The target is a ribosomal protein L18e/L15P domain-containing protein from Spermatophyta, or possibly one domain of it.

Target sequence: MSLTKRYVLKLFFSLKYITANVVDRNNGRIVSSASSVEAALKHGFECNRTCNAKAAAVVGEVLAMRIKVEGVPQIHCNVKKELDKGLKNHTKIWALITALRNGGIKIVDDSVL

Starting minibinder: NLPLSDQYYEELDEIGDRYHARGEAVKAAGGPDEKAQIDRLYAEQDREREALHARFRRMQAEAAAREQNQ

Predicted complex (target, then binder):
Amino acid sequence: MSLTKRYVLKLFFSLKYITANVVDRNNGRIVSSASSVEAALKHGFECNRTCNAKAAAVVGEVLAMRIKVEGVPQIHCNVKKELDKGLKNHTKIWALITALRNGGIKIVDDSVL
Amino acid sequence: NLPLSDQYYEELDEIGDRYHARGEAVKAAGGPDEKAQIDRLYAEQDREREALHARFRRMQAEAAAREQNQ
Repeated sequence: MSLTKRYVLKLFFSLKYITANVVDRNNGRIVSSASSVEAALKHGFECNRTCNAKAAAVVGEVLAMRIKVEGVPQIHCNVKKELDKGLKNHTKIWALITALRNGGIKIVDDSVL
Repeated sequence: NLPLSDQYYEELDEIGDRYHARGEAVKAAGGPDEKAQIDRLYAEQDREREALHARFRRMQAEAAAREQNQ
């Protein structure tokens, strides 16, 4: 019997914003998303502070609530692959992941295997 | 667990900015050991981040213990 990686976390970092998506691999659709520049969040940040570690933590916190609303039981992420994309966002990736876990989300780290 | 404080995130950003700058300096210098140097920067950054996180979690635990001893 094999386990499937149905729900996958994808992270996008730019100079101005952070977006985190949960993608359903069975159909390619985004089932949950959060962005530091979405209307619901952007007014809670200081001007131009939508791509720092605090913004990453807020994105993770909000995404955790949305994942639970969607009833997604766990998400998969290749954490090492995300971290190896560069030193610039290394600490922000950890802030986002830590916030997801603190929000009660089960994250299966595909890089451990 | 309690939310991590704004000071934690400010210090985390300082770590990230410092290691980003060091990484750019390594790339600008270029050389046969560039990859090994970058790999060491990742490891050093992880150690600093883990120490920062442990320090803030210890501070939270100590504060909780003081409240119980009132």

All structures and binding outcomes here come from computation, and none has been measured.

What does D13H do to the starting design, our first template? Binder D13, in helix 1, rests against target A53 and hydrogen-bonds to its backbone.

Prediction: It is expected to hurt badly, and the mutant cannot be placed reliably on the target. A bulkier ring probably cannot reproduce the carboxylate's hydrogen bond.

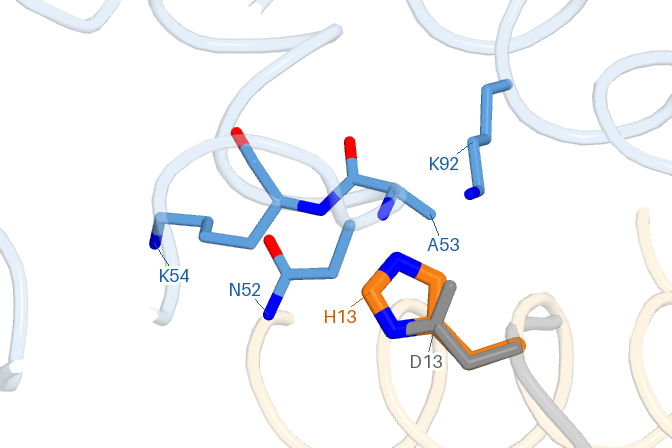
D13H overlaid near target N52, A53, K54 and K92, with the old side chain gray, the new one orange and target residues blue. Each close-up shows one of several predicted models, with close polar atoms joined by dashes; the text counts only contacts that most of the models share.

What about D13T, which puts a small polar residue beside target A53?

Prediction: This mutant scores far below the template, with no dependable binding mode. Smallness and polarity seem insufficient, suggesting that aspartate's particular shape and charge matter.

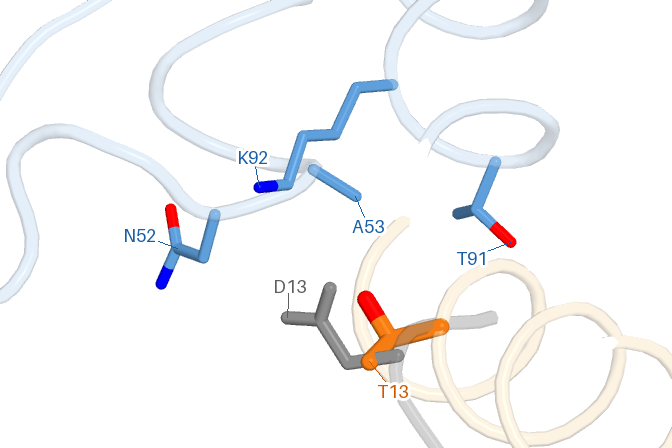
D13T beside target N52, A53, T91 and K92.

How does L12G/I15L/Q45M/R57H fare? Binder L12 lies against target A53 and T91, and Q45, in helix 2, against H90 and T91. Binder I15 and R57 only graze target T91 and N102, respectively.

Prediction: The combination is expected to hurt. G12 hydrogen-bonds to target T91 through its backbone, L15 still grazes T91, M45 keeps only H90, and H57 sits clear. Lost leucine packing may outweigh the gains, which include a salt bridge from binder E10 to target R49.

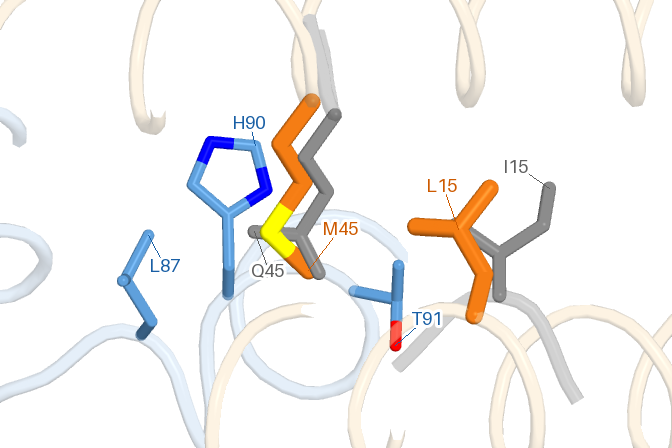
Q45M and I15L with target L87, H90 and T91.

What follows from G16F? Binder G16, in helix 1, skims target L87 and T91.

Prediction: The mutant scores below the template. The binder relocates, with F16 meeting target V23, R25 and G28, so the original site probably lacks room for a ring here.

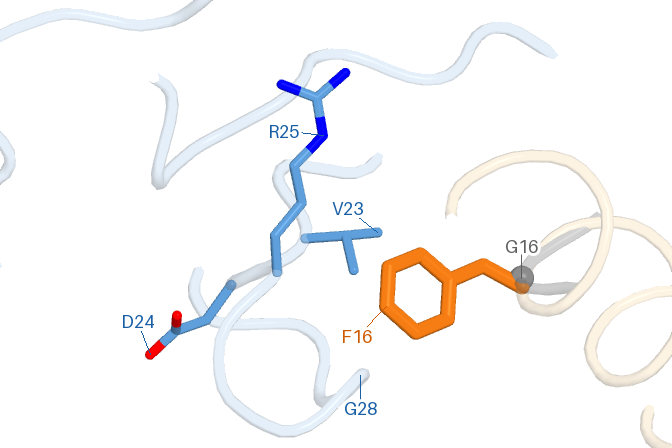
G16F, with the binders overlaid, near target V23, D24, R25 and G28.

How does L12I/I15M/L41M/R49K compare? Binder L12 touches target A53 and T91, and I15 brushes T91. In helix 2, binder L41 meets target L87 and binder R49 meets target W94.

Prediction: It scores far below the template, and its placement is uncertain. Each edit preserves chemical class, so shape may matter, though no single edit can be blamed.

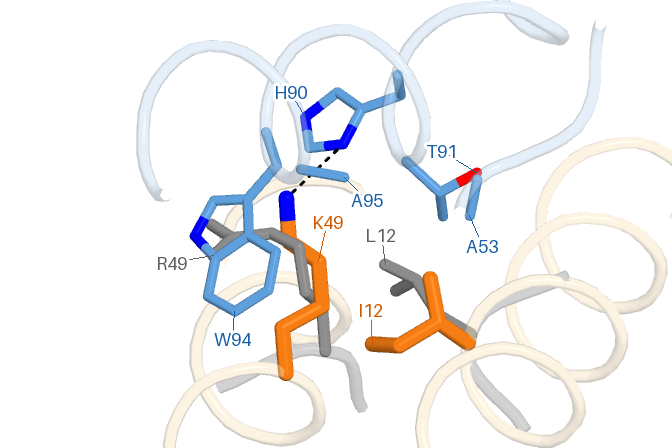
L12I and R49K among target A53, H90, T91, W94 and A95.

What happens with Y9D? The ring of binder Y9, in helix 1, covers target A53, K54 and A57.

Prediction: Expect it to hurt greatly, as no convincing complex emerges. Two alanines and a lysine's hydrocarbon stem likely suit a broad ring better than a small charged group.

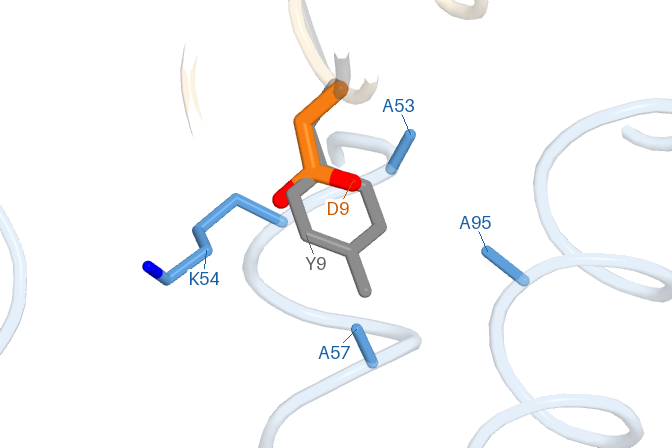
Y9D overlaid beside target A53, K54, A57 and A95.

What is the effect of D13A/G16S/L41P/Q45S? Binder D13 bonds to the backbone of target A53, G16 skims L87 and T91, L41 touches L87, and Q45 meets H90 and T91.

Prediction: The mutant scores far below the template and finds no reliable position. Losing the aspartate could be enough, and proline may also distort helix 2.

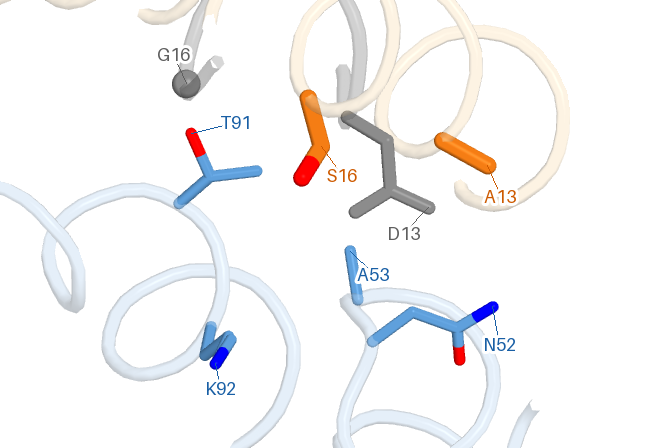
D13A and G16S near target N52, A53, T91 and K92.

Does E50R make a difference? Binder E50, in helix 2, has no lasting contact with the target.

Prediction: The edit is expected to help, and this mutant becomes the template. R50 makes no lasting contact either, and binder D46 loses its hydrogen bond to target H90, so the contacts do not explain the gain.

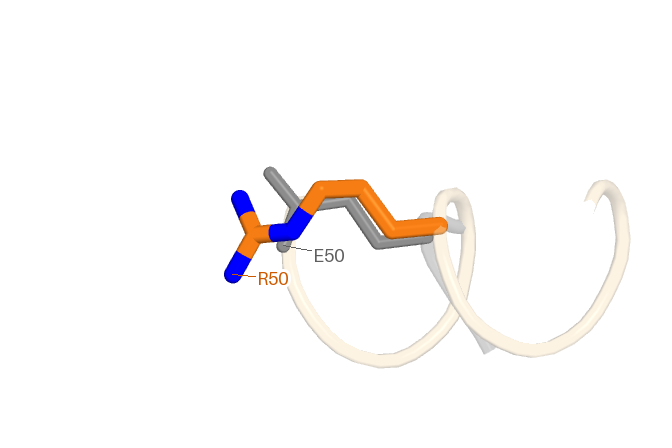
E50R, with no target residue close enough to draw.

What does Y42T do? Binder Y42, in helix 2, lies against target G86, L87 and H90 and hydrogen-bonds to the G86 backbone.

Prediction: It scores below the template. T42 retains only H90, probably because threonine is too short to reach the backbone at G86.

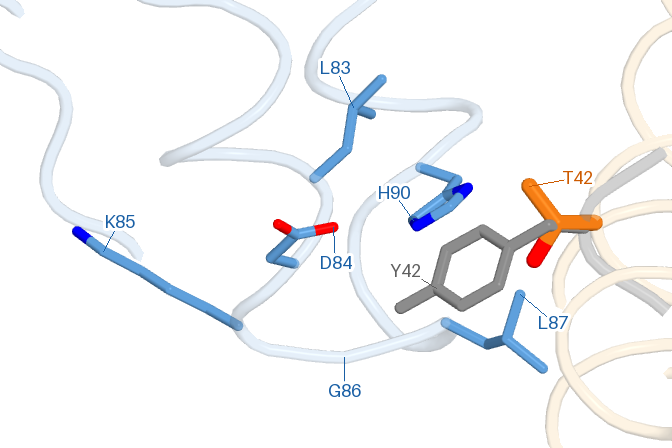
Y42T with target L83, D84, G86, L87 and H90.

How does D13L/Y19F/H20Q/L41V perform? Binder D13 bonds to the backbone of target A53, Y19 brushes L87, H20 rests on K88, and L41 touches L87.

Prediction: These edits are expected to hurt severely, leaving the binder's position unresolved. Leucine resembles aspartate in shape but cannot make its side-chain hydrogen bond, one plausible cause among the four edits.

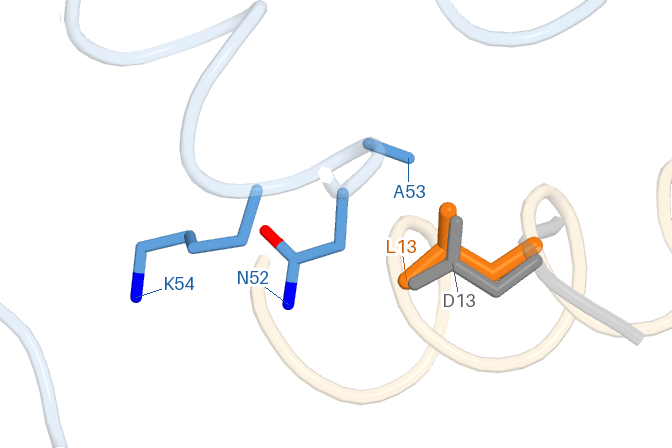
D13L overlaid beside target N52, A53 and K54.

What comes of R49T? Binder R49 lays its long, charged side chain against target W94.

Prediction: The mutant scores far above the template and replaces it. T49 still touches target W94, which now also contacts binder L12 and hydrogen-bonds to binder Y8. The L12 backbone bonds to target T91, while binder Y42 loses H90 and Q45 loses T91. A compact side chain may let helix 1 settle closer to the tryptophan.

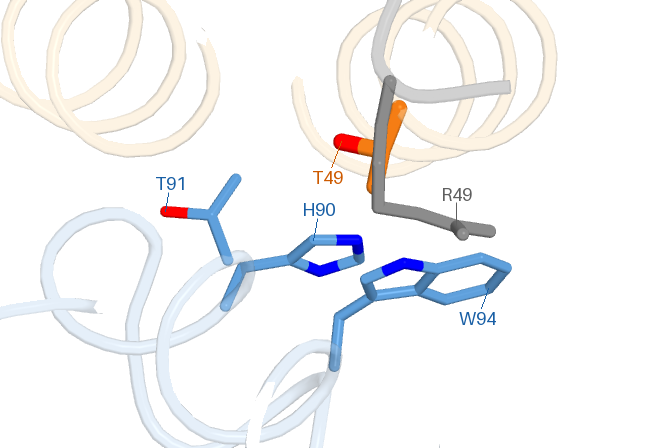
R49T with target H90, T91 and W94.

Where does L12Q/Y19R/Y42G/Q45M stand? Binder L12 touches target A53, T91 and W94, and Y19 brushes L87. Binder Y42 grips the backbone of target D84, G86 and L87, while Q45 bonds to the L87 backbone and touches H90.

Prediction: It scores far below the template, without a trustworthy complex. Making position 12 polar and removing the side chain at 42 probably weakens both helices' hold.

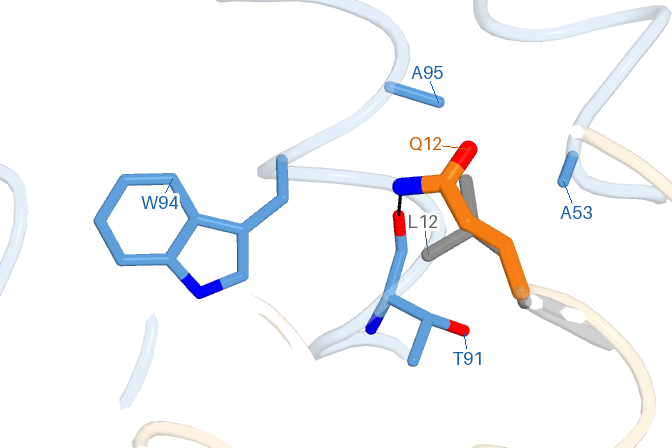
L12Q among target A53, T91, W94 and A95.

What changes with H20N/Q45E/R50E/H53L? Binder H20 touches target K88, and Q45 engages L87 and H90. In this template, binder R50 and H53, both in helix 2, contact target W94.

Prediction: The set is expected to hurt. The binder shifts, with N20 hydrogen-bonding to the backbone of target F13 and L15, and E45 to S14 and the K16 backbone. E50 and L53 sit clear of the target, and the new bonds apparently do not make up for leaving W94.

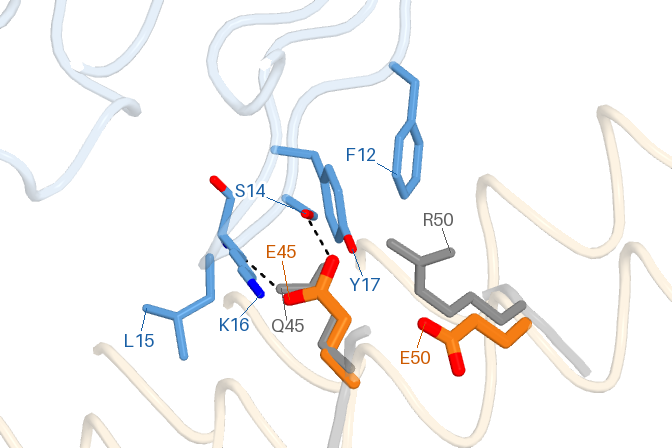
Q45E and R50E, with the binders overlaid, near target S14, L15, K16 and Y17.

What about D13E/L41Y/Q45T/R50T? Binder D13 and Q45 bond to the target backbone at A53 and L87, respectively, while L41 touches L87 and R50 touches W94.

Prediction: This mutant scores far below the template. E13 touches target N52, Y41 keeps L87 and T45 keeps H90, but both backbone bonds disappear. Binder positions 8, 12 and 50 also lose target W94, and these losses together probably explain the drop.

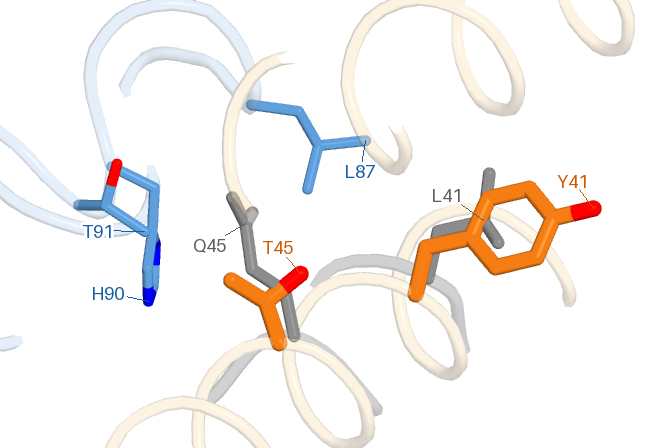
Q45T and L41Y beside target L87, H90 and T91.

How does helix 1 respond to Y8T/Y9K/D13E/G16W? Binder Y8 bonds to target W94, Y9 covers A53, K54 and A57, D13 bonds to the A53 backbone, and G16 skims L87 and T91.

Prediction: Expect it to hurt badly, with no clear docking arrangement. Two contacting rings are removed, the aspartate is lengthened, and tryptophan may crowd position 16, but their effects cannot be separated.

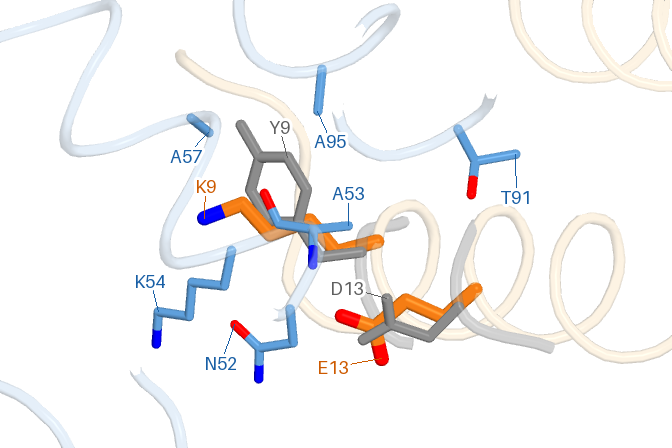
Y9K and D13E overlaid near target N52, A53, K54 and A57.

What does H53T do alone? Binder H53 leans against target W94.

Prediction: It scores about level with the template, which is retained. T53 keeps the contact and adds a hydrogen bond to target W94, perhaps offset by the lost bond between binder L12's backbone and target T91.

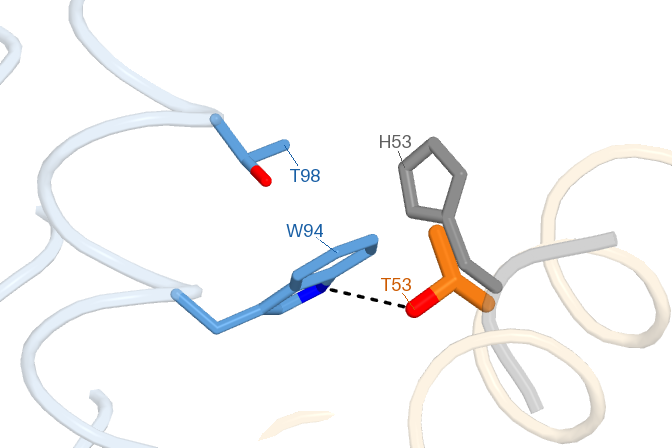
H53T with target W94 and T98.

How does D6L/Y8W/Y42F/Q45H turn out? Binder D6, in helix 1, forms a salt bridge with target K54, and Y8 bonds to W94. Binder Y42 bonds to the backbone of target D84, G86 and L87, and Q45 to that of L87.

Prediction: The mutant scores far below the template and cannot be positioned with confidence. It removes a negative charge and two tyrosine hydroxyls, suggesting that nonpolar bulk cannot replace these polar links.

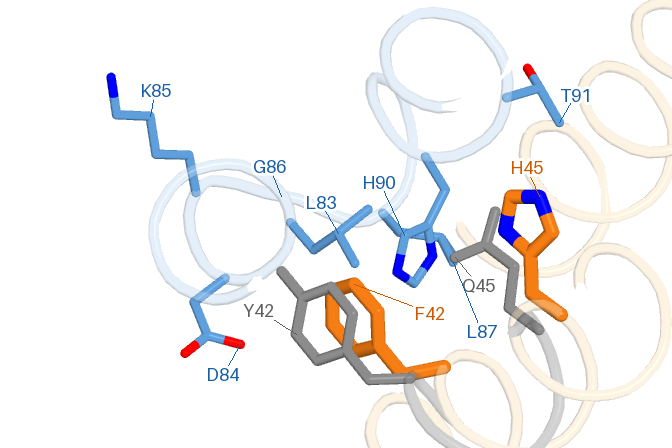
Y42F and Q45H near target D84, G86, L87, H90 and T91.

What results from Q45I/H53T/F56Y/R57K? Binder Q45 bonds to the backbone of target L87 and touches H90, and H53 leans on W94. Binder F56 and R57, farther along helix 2, have no persistent target contact.

Prediction: The combination is expected to help and becomes the template. I45 trades the backbone bond for packing against target L87, H90 and T91, T53 bonds to W94, Y56 stays clear, and K57 grazes N102. Binder Y19 and T49 gain packing against target L87 and T91, respectively, while L12 loses W94 and D46 loses H90. Since H53T alone was neutral, the branched, nonpolar isoleucine is a plausible contributor, but no mutant isolates it.

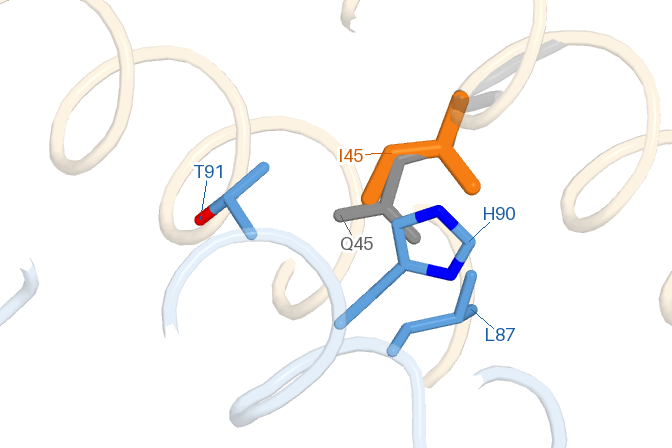
Q45I among target L87, H90 and T91.

What does D13M do? Binder D13 still rests against target A53 and bonds to its backbone.

Prediction: It scores far below the template. M13 touches target N52 instead, and binder L12 loses its backbone bond to target T91 while regaining W94. Binder Y19 and T49 also lose their new packing, suggesting that the aspartate helps position the whole interface.

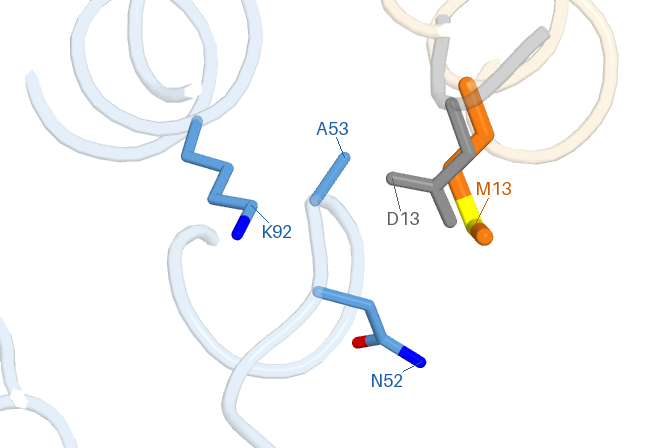
D13M beside target N52, A53 and K92.

The best design overall carries Q45I/R49T/E50R/H53T/F56Y/R57K. It scores far above the starting design, with a confidently predicted interface.

Final sequence: NLPLSDQYYEELDEIGDRYHARGEAVKAAGGPDEKAQIDRLYAEIDRETRALTARYKRMQAEAAAREQNQ

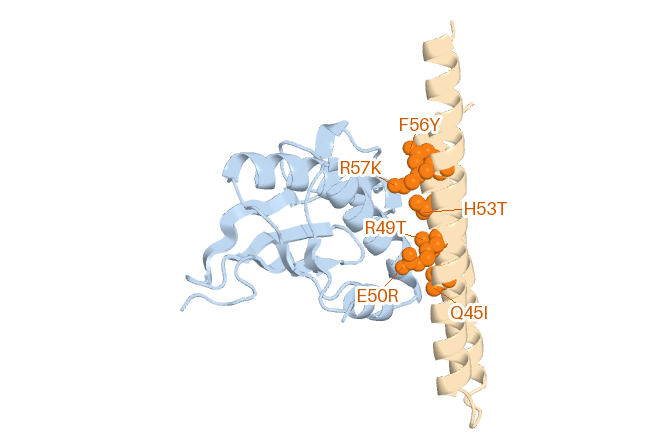
The final complex, with the target pale blue, the binder pale orange and side chains that differ from the start as orange spheres.

On binder helix 1, the predictions favor aspartate at 13, bonded to the backbone of target A53, and tyrosine at 9, covering target A53, K54 and A57. Position 16 seems best left as glycine. Binder D6 and E10 pair with target K54 and R49, Y8 bonds to target W94, and L12 lies against target A53 and T91, although none of these four was edited alone.

On helix 2, they favor tyrosine at 42 to reach the target backbone around G86, and compact threonine at 49 beside target T91 and W94. Arginine is preferred to glutamate at 50, and either histidine or threonine serves at 53. Leucine at 41 and isoleucine at 45 supply nonpolar packing against target L87, with support only from grouped edits. Above all, the predictions argue against replacing binder D13, shrinking Y9 or Y42, or putting a bulky ring at 16.